# Side-chain preferences of a minibinder at the cysteine loop of arsenate reductase

A cysteine, set in a loop among arginines and lysines, marked the site on arsenate reductase (glutaredoxin) against which a 69-residue minibinder was modelled. All structures were computed, and each verdict on binding came from an assessment of the modelled interface rather than from measurement.

Target sequence: MVDRTMRVEIWHRPTCSNSRGALEIILEAGIEPVIVDYVNNPPDKTRLKKAIKDAGLRVRDAIRSKEPEYQAQGLDDPTLSDDALLQAMVRTPKLINRPFVFTAKGTRLCRPPETVLEIL

Starting binder sequence: SLQEAIDYARDVVINDDDDMDTLRALLRDPGLSRYKRRRYRQYLRSWRREYREWARILDFLERIDAALQ

Co-folded model of the target and the binder:
């Protein structure tokens, strides 16, 4: 049923159970995804903004508030603009929530991992 | 390195704690289907076990680090 030749891209964090779970589902479907180490190879701001929009999220839905850098950079300030948050996320990629998964059917932040099935 | 191992273990512990909190919030939704409720409880069980194991690893690594200081 799932097209094994489908191009799938995942912004992957190996220490994240949601990221590992989503990757496992993709692999079990017989798909070999493009695995992006987004912490070490971060998206630019334009790409990140598009991913968030395509996933149907607000910027604050895509920022990881549990990272120490969130508090250290004062990102809990509600007066910060979306652009300021996006800049912080690009500068400190651990702040980007994960995993984002991209297919021809759409974009999702796959938390919980089964969300990826919506776009396979 | 010992510091790299500590950093990795801390990441796993923090991430599993966050991921379990997310699942607990989803499980409080009375509209959640029986199927999803069962699946989310399965994830929670698996991630709690992982959390405990890595928390023990982290504690061990931090004790080694302290002894070397």
């Amino acid at each position: 049923m799932v097209d094994r030749t489908m191009r799938v891209e995942i912004w992957h964090r190996p220490t994240c159970s949601n990221s590992r779970g989503a990757l496992e589902i993709i692999l079990e479907a017989g798909i070999e995804p493009v695995i992006v180490d987004y912490v070490n190879n971060p998206p630019d701001k334009t790409r990140l903004k598009k991913a968030i929009k395509d996933a149907g999220l607000r910027v604050r839905d895509a920022i990881r508030s549990k990272e120490p850098e969130y508090q250290a950079q004062g990102l809990d300030d509600p007066t910060l603009s979306d652009d300021a948050l996006l800049q912080a996320m690009v500068r400190t990629p651990k702040l980007i929530n994960r995993p984002f998964v991209f297919t021809a059917k759409g974009t999702r932040l796959c938390r919980p991992p089964e969300t990826v099935l919506e776009i396979l | 390195s010992l510091q790299e191992a500590i950093d990795y273990a801390r990441d796993v512990v923090i991430n599993d704690d966050d991921d379990m909190d997310t699942l607990r919030a989803l499980l409080r939704d009375p509209g959640l289907s029986r199927y999803k409720r069962r699946r989310y409880r399965q994830y929670l069980r698996s991630w709690r076990r992982e959390y405990r194991e890595w928390a023990r690893i982290l504690d061990f690594l931090e004790r080694i680090d302290a002894a070397l200081q």

The binder's first helix lay against the target loop carrying Arg13, Thr15 and Cys16, and presented a run of aspartates to target Ser17, Asn18, Arg64, Lys66 and Arg111. Its second helix covered target Pro112 and Pro113 and reached target Arg20 and Glu114. Each step introduced one or two mutations into the template, meaning the best binder so far, and was judged against it.

## The proline edge and the basic patch

In step 1, mutation of Arg39 to Lys in the binder's second helix was predicted to be tolerated. The arginine had formed a salt bridge with target Glu114, whereas the shorter lysine only grazed that residue. A close ion pair at this edge therefore seemed to contribute little. Like any mutation that brought no gain, it was not carried forward.

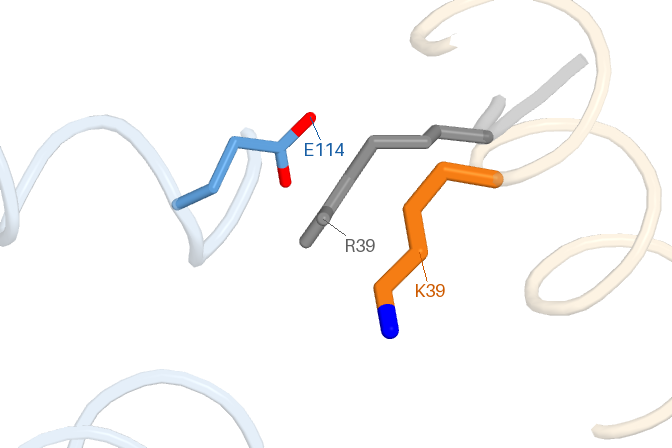
Binder Arg39 to Lys beside target Glu114, with the old side chain in gray, the new one in orange and the target in blue. Throughout, dashed lines are the polar contacts of just the one model drawn; only those that persist from model to model count as bonds in the text.

Step 2 combined Ile14 to Thr with Tyr40 to Leu, and the pair was also predicted to be tolerated. Binder position 14 lost its marginal contact with target Arg64, and binder Asp19 lost a hydrogen bond to target Ser17. The leucine rested against target Pro112 as the tyrosine had, suggesting that an aliphatic side chain could cover the proline about as well as a ring.

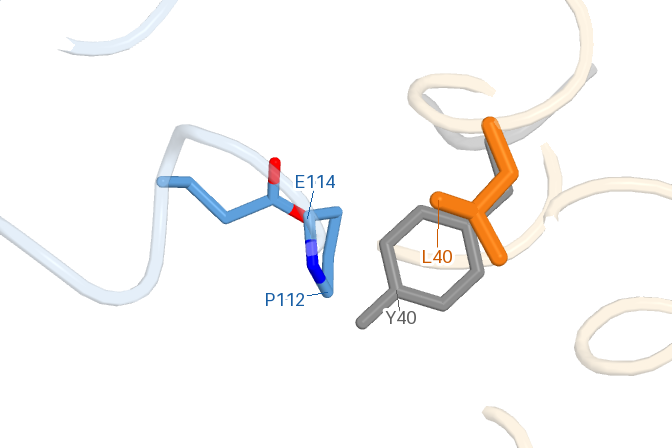
Binder Tyr40 to Leu, with target Pro112 and Glu114.

Asn15 to Trp and Tyr43 to Phe, made together in step 3, were predicted to be damaging. Binder Asn15 had sat against target Thr15 and Cys16, hydrogen bonding to Thr15, Arg64 and Arg98, while binder Tyr43 had covered target Pro113. The variant could not be placed reliably on the target. Replacing a small, well-connected amide with a bulky indole was the more drastic change, but neither mutation was tested alone.

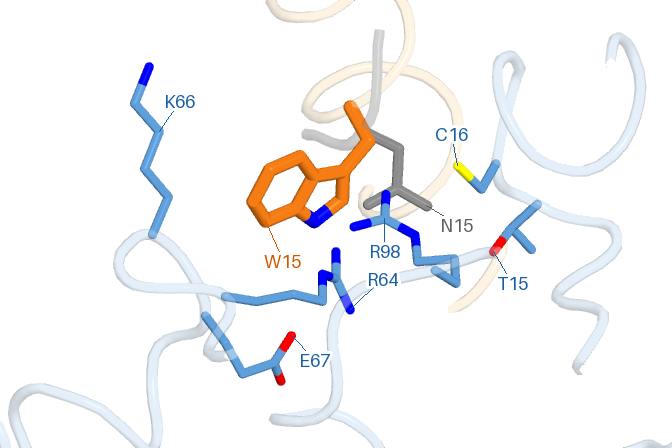
Binder Asn15 to Trp among target Thr15, Cys16, Arg64 and Arg98.

In step 4, Asp18 to Glu was predicted to be tolerated. The longer acid kept the salt bridges to target Arg64 and Arg111 and the contact with target Lys66, although binder Asp19 lost its hydrogen bond to the backbone of target Ser17. The flexible basic side chains presumably accommodated the extra methylene group.

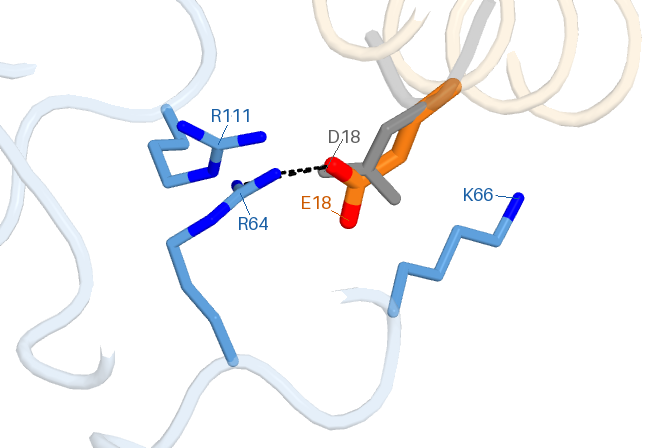
Binder Asp18 to Glu, facing target Arg64, Lys66 and Arg111.

Step 5, Asp19 to Gly, was likewise predicted to be tolerated. The aspartate had hydrogen bonded to target Ser17 and Asn18 and paired with target Arg111, whereas glycine merely brushed Asn18. The contacts did not explain why so extensive a loss cost so little in this template.

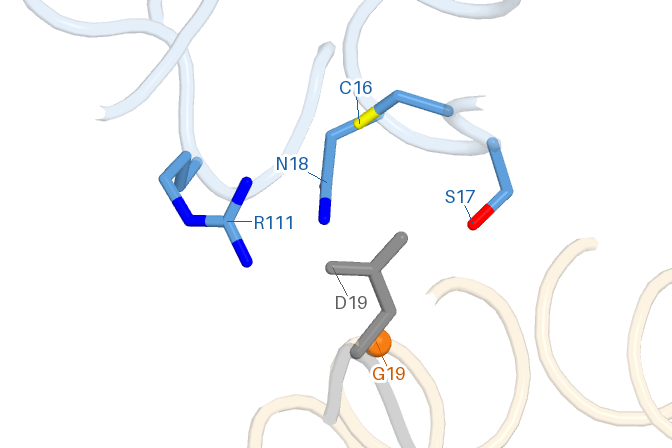
Binder Asp19 to Gly, with target Cys16, Ser17, Asn18 and Arg111.

The combination of Val12 to Gln and Asp19 to Tyr in step 6 was predicted to be damaging. Binder Val12 had supplied a nonpolar contact with target Thr15, and no dependable arrangement of the mutant complex emerged. Since glycine had been accepted at position 19, loss of the acid alone was an unlikely cause. Crowding by the tyrosine, the polarity of the glutamine, or both may have been responsible.

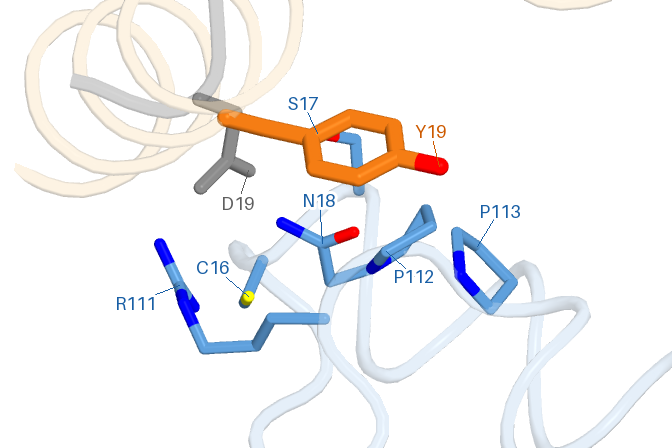
Binder Asp19 to Tyr, with the variant laid onto the template's pose near target Ser17, Asn18 and Arg111.

Step 7 introduced Asp11 to Lys and Asn15 to Glu, which together were predicted to be damaging. Binder Asp11 had formed a salt bridge with target Arg13, so a lysine there would face a like charge. Glutamate at position 15 could in principle pair with nearby arginines, but it lacked the amide's ability to donate a hydrogen bond. Both explanations remained conjectural because the binder's position became uncertain.

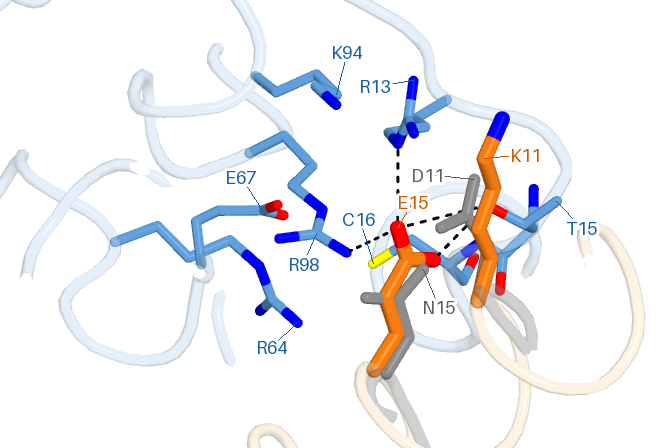
Binder Asn15 to Glu and Asp11 to Lys, with target Arg13, Thr15, Arg64 and Arg98.

In step 8, Ile14 to Val with Asp18 to Ser was predicted to be tolerated. The valine made no lasting contact with the target. The serine gave up the salt bridges to target Arg64 and Arg111, but stayed against target Lys66 and hydrogen bonded to it, which may have offered some compensation. Binder Asn15 also lost its packing against target Thr15, and binder Asp19 its bond to the backbone of target Ser17. The starting design remained the template.

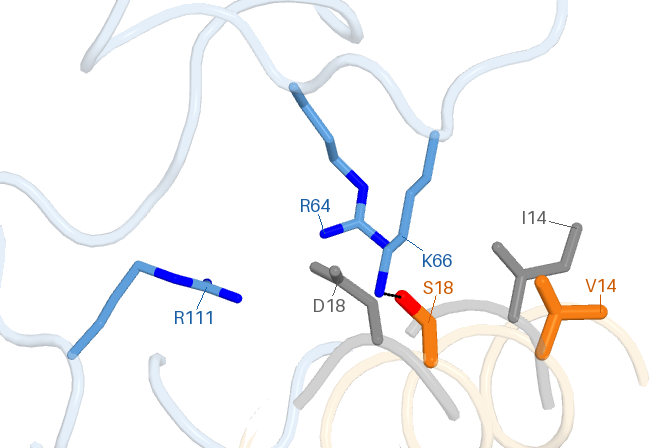
Binder Asp18 to Ser and Ile14 to Val, with target Arg64, Lys66 and Arg111.

## The aromatic flanks and the second helix

Tyr8 to Trp and Trp47 to Tyr, paired in step 9, were predicted to be advantageous. On the first helix, the larger ring at position 8 extended its contact from target Thr15 to include Pro14. On the second, the smaller ring at position 47 stayed against target Ser17, left Pro113, and exchanged packing against Asn18 for a hydrogen bond. Binder Tyr43 gained contact with target Pro112, while binder Asp19 lost its bond to the backbone of target Ser17. Either the broader cover of the loop or the new polar contact could have produced the gain, and both mutations entered the template.

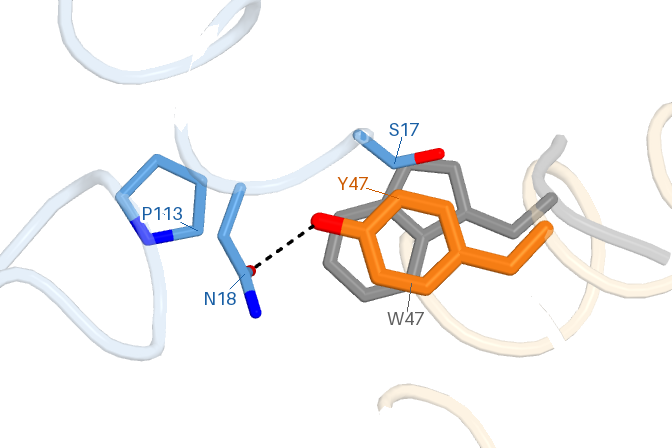
Binder Trp47 to Tyr, with target Ser17, Asn18 and Pro113.

Step 10, Arg39 to Met with Tyr47 to Phe, was predicted to be severely damaging. Methionine could not keep the salt bridge to target Glu114, phenylalanine lacked the hydroxyl for bonding to target Asn18, and the modelling gave no trustworthy complex. The earlier tolerance of Lys39 hinted that the hydroxyl mattered more. Lysine had preserved the positive charge, however, so the two effects could not be separated.

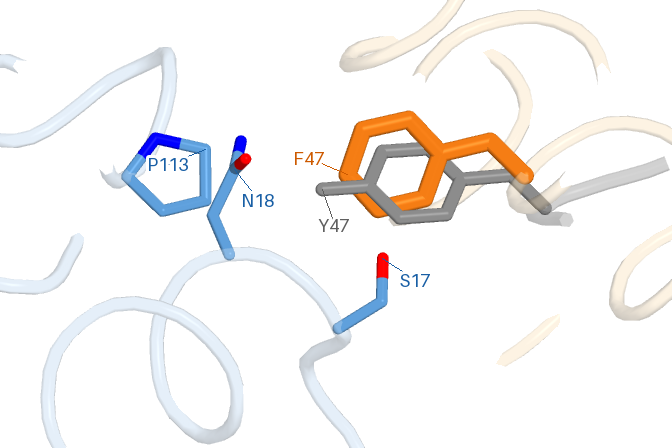
Binder Tyr47 to Phe beside target Ser17, Asn18 and Pro113.

In step 11, Asp11 to Pro and Tyr40 to Gln were predicted to be highly damaging as well. The original residues had paired with target Arg13 and covered target Pro112, respectively, and the variant had no well-defined placement. Proline removed the charge and, lacking a backbone amide hydrogen, may have distorted the first helix. Glutamine was plausibly a poorer partner for the target's proline ring than tyrosine or leucine.

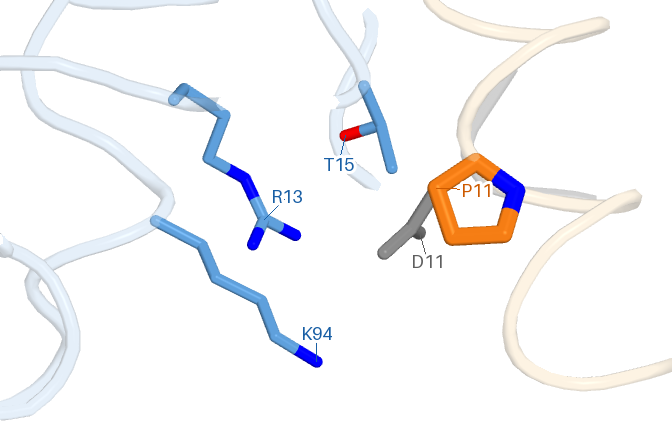
Binder Asp11 to Pro, with target Arg13, Thr15 and Lys94.

The single mutation of step 12, Glu50 to Asn, was predicted to be strongly advantageous. The glutamate, on the second helix, had formed a salt bridge with target Arg20 and a hydrogen bond with target Ser17, yet the asparagine scarcely reached either. New contacts appeared on the first helix instead: binder Asp11 bonded to target Thr15, binder Asp18 paired with target Arg98, and binder Asp19 regained the backbone of target Ser17. Releasing the contacts at position 50 may have let that helix settle more favorably. Asn50 was carried forward.

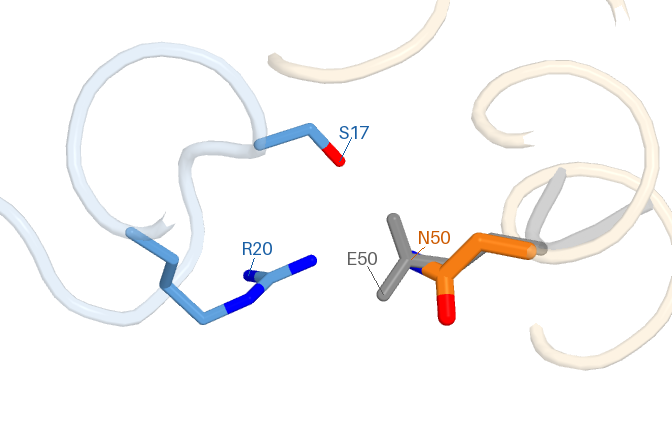
Binder Glu50 to Asn, with target Ser17 and Arg20.

## The cysteine loop and its surroundings

Step 13 combined Asp11 to Glu with Asn15 to Tyr and was predicted to be advantageous. Binder Glu11 retained the contacts with target Arg13 and Thr15, added a salt bridge to target Lys94, and no longer lay close to the like charge of target Glu67. Binder Tyr15 gave up the asparagine's hydrogen bonds and lay against target Arg13, Thr15, Cys16, Arg64 and Arg98, while binder Asp19 again lost the backbone of target Ser17. Aromatic rings stack well with arginine side chains, which may have suited this pocket, although the tryptophan variant of step 3 cautioned against assuming that any ring would do. Neither mutation could be credited alone, and both joined the template.

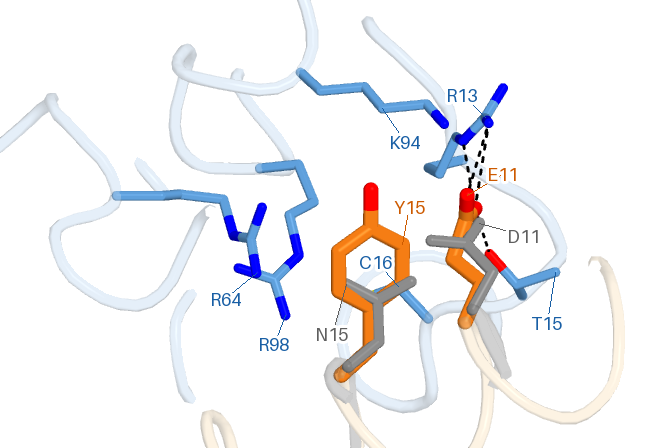
Binder Asn15 to Tyr and Asp11 to Glu among target Arg13, Thr15, Cys16, Arg64, Lys94 and Arg98.

Glu11 to Asp and Asp21 to Gln, in step 14, were predicted to be damaging. The shorter acid at position 11 still paired with target Arg13 and Lys94 but lost the hydrogen bond to target Thr15. At position 21, the salt bridge to target Lys66 became a hydrogen bond from a neutral amide. Either loss might have outweighed the new hydrogen bond between binder Tyr15 and target Arg13.

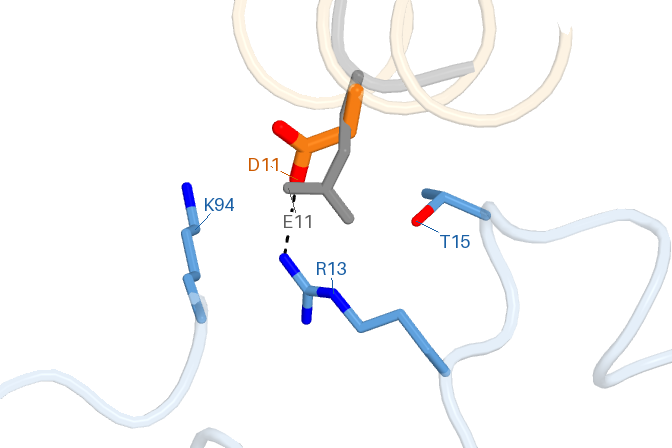
Binder Glu11 to Asp, with target Arg13, Thr15 and Lys94.

In step 15, Tyr15 to Phe together with Asp19 to Tyr was predicted to be severely damaging. In this template, binder Asp19 hydrogen bonded to target Asn18 and formed salt bridges with target Arg98 and Arg111, while binder Tyr15 lay against the cysteine loop. The variant's orientation could not be established. Tyrosine at position 19 had now appeared in two unfavorable pairs, which cast suspicion on it, but a role for the hydroxyl at position 15 was not excluded.

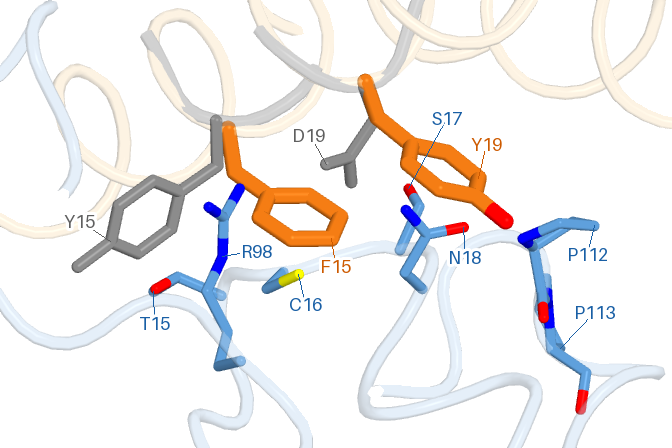
Binder Tyr15 to Phe and Asp19 to Tyr, with the variant laid onto the template's pose near target Thr15, Cys16, Asn18 and Arg98.

Asp18 to Ala, made alone in step 16, was predicted to be highly damaging. Alanine still touched target Lys66 but forfeited the salt bridges to target Arg64 and Arg98. The losses spread along the helix: binder Asp17 lost its pairing with target Lys66, binder Asp19 its bond to the backbone of target Asn18, and binder Tyr15 its contact with target Arg13, although it gained a bond to target Glu67. Serine had been accepted here in step 8, so either a polar group was sufficient or the acid had become more important as the template changed.

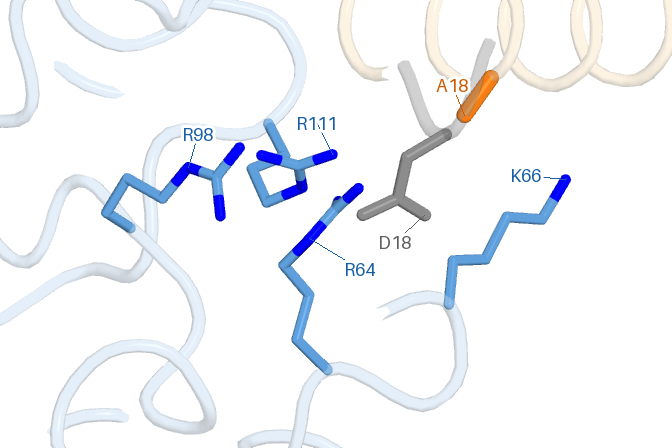
Binder Asp18 to Ala, with target Arg64, Lys66, Arg98 and Arg111.

Step 17, Tyr40 to Lys with Tyr43 to Lys, was predicted to be very damaging. Between them, the tyrosines had covered target Pro112, Pro113 and Glu114, and without them no convincing docking was found. Although lysine might have paired with that glutamate, flexible charged chains were probably poor substitutes over the nonpolar prolines, and they added positive charge near an already basic site.

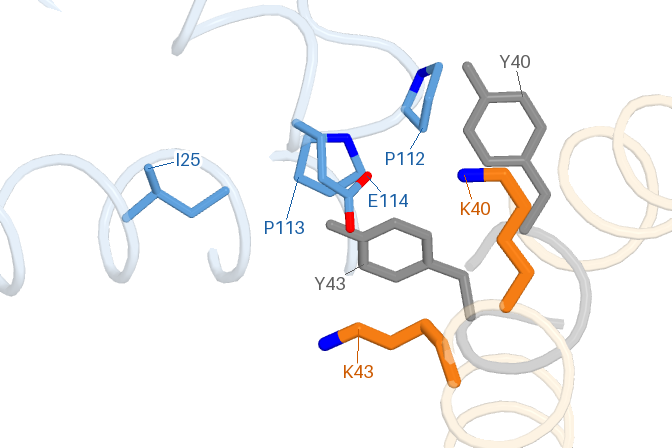
Binder Tyr43 to Lys and Tyr40 to Lys, with target Ile25, Pro112, Pro113 and Glu114.

In step 18, Asp19 to Leu was predicted to be severely damaging. The binder adopted a different pose, in which the leucine lay against target Ser17 and Pro113 instead of engaging target Asn18, Arg98 and Arg111. Leucine resembles aspartate in its branching but offers neither charge nor side-chain hydrogen bonds, so the result suggested that nonpolar bulk was ill suited to this polar pocket.

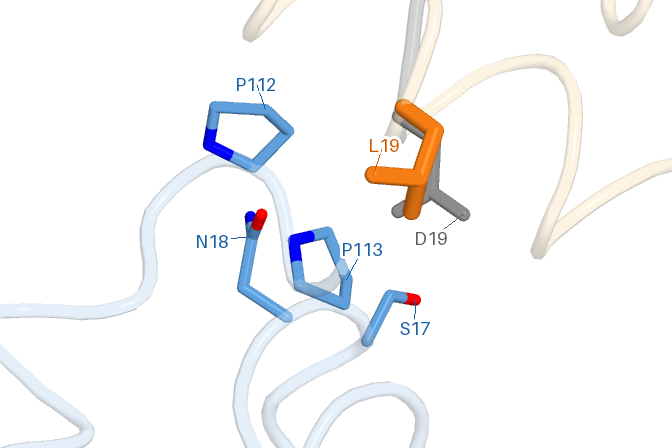
Binder Asp19 to Leu, with the old binder laid onto the new pose near target Ser17, Asn18, Pro112 and Pro113.

Trp8 to Tyr and Asp19 to Ala, combined in step 19, were predicted to be strongly damaging. The first reverted the ring that had reached target Pro14, the second removed the acid facing target Arg98 and Arg111, and the complex could not be modelled with confidence. Alanine was too small for crowding to be a likely cause. The acid may have mattered more here than when glycine replaced it in the starting design, but the loss of the tryptophan could also have contributed.

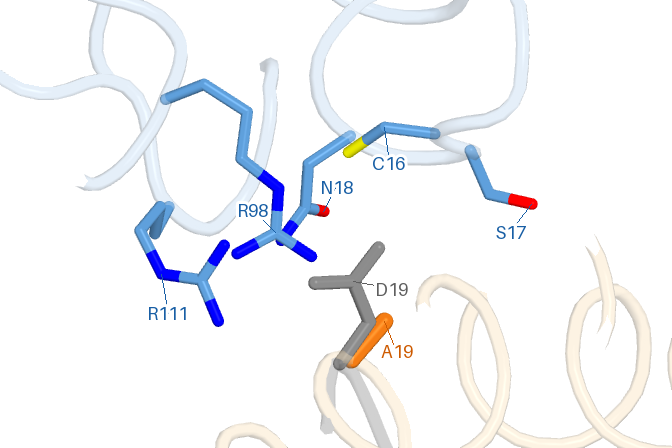
Binder Asp19 to Ala, with the variant laid onto the template's pose near target Asn18, Arg98 and Arg111.

## The interface as a whole

The best design was the template produced in step 13, carrying Tyr8 to Trp, Asp11 to Glu, Asn15 to Tyr, Trp47 to Tyr and Glu50 to Asn. Its interface was modelled with confidence, and it was predicted to be a far better binder than the starting design.

Final binder sequence: SLQEAIDWAREVVIYDDDDMDTLRALLRDPGLSRYKRRRYRQYLRSYRRNYREWARILDFLERIDAALQ

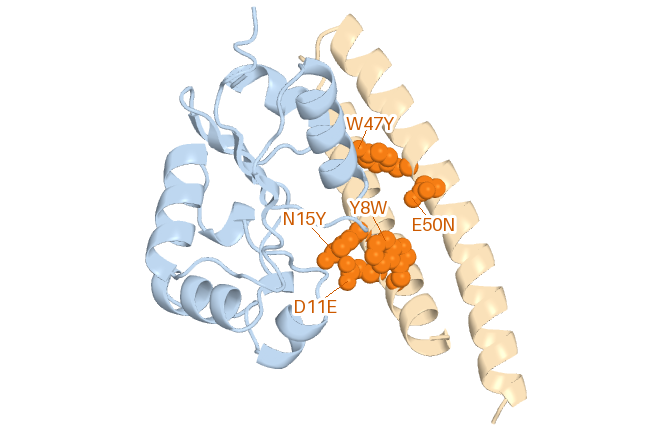
The whole final complex, with the target in pale blue, the binder in pale orange and the side chains that differ from the start as orange spheres.

The predictions favored an acidic first helix with aromatic cover over the cysteine loop. Binder Trp8 lay over target Pro14 and Thr15, binder Glu11 paired with target Arg13 and Lys94, and binder Tyr15 sat between target Cys16 and the arginines, although each arrived alongside another mutation. Aspartates at binder positions 17, 18, 19 and 21 met target Arg64, Lys66, Arg98 and Arg111. Single mutations supported keeping binder Asp18 and Asp19 in the improved design, even though both positions had been more permissive at the start.

On the second helix, the predictions favored tyrosine or leucine at position 40 and tyrosine at 43 over the target's prolines, tyrosine at 47 within hydrogen-bonding reach of target Asn18, and asparagine rather than glutamate at 50, despite the salt bridge this sacrificed. They argued most directly against alanine at 18 and leucine at 19. On the weaker evidence of paired mutations, they also disfavored lysine or proline at 11, tryptophan or glutamate at 15, tyrosine or alanine at 19, phenylalanine at 47, and lysine or glutamine over the target's prolines.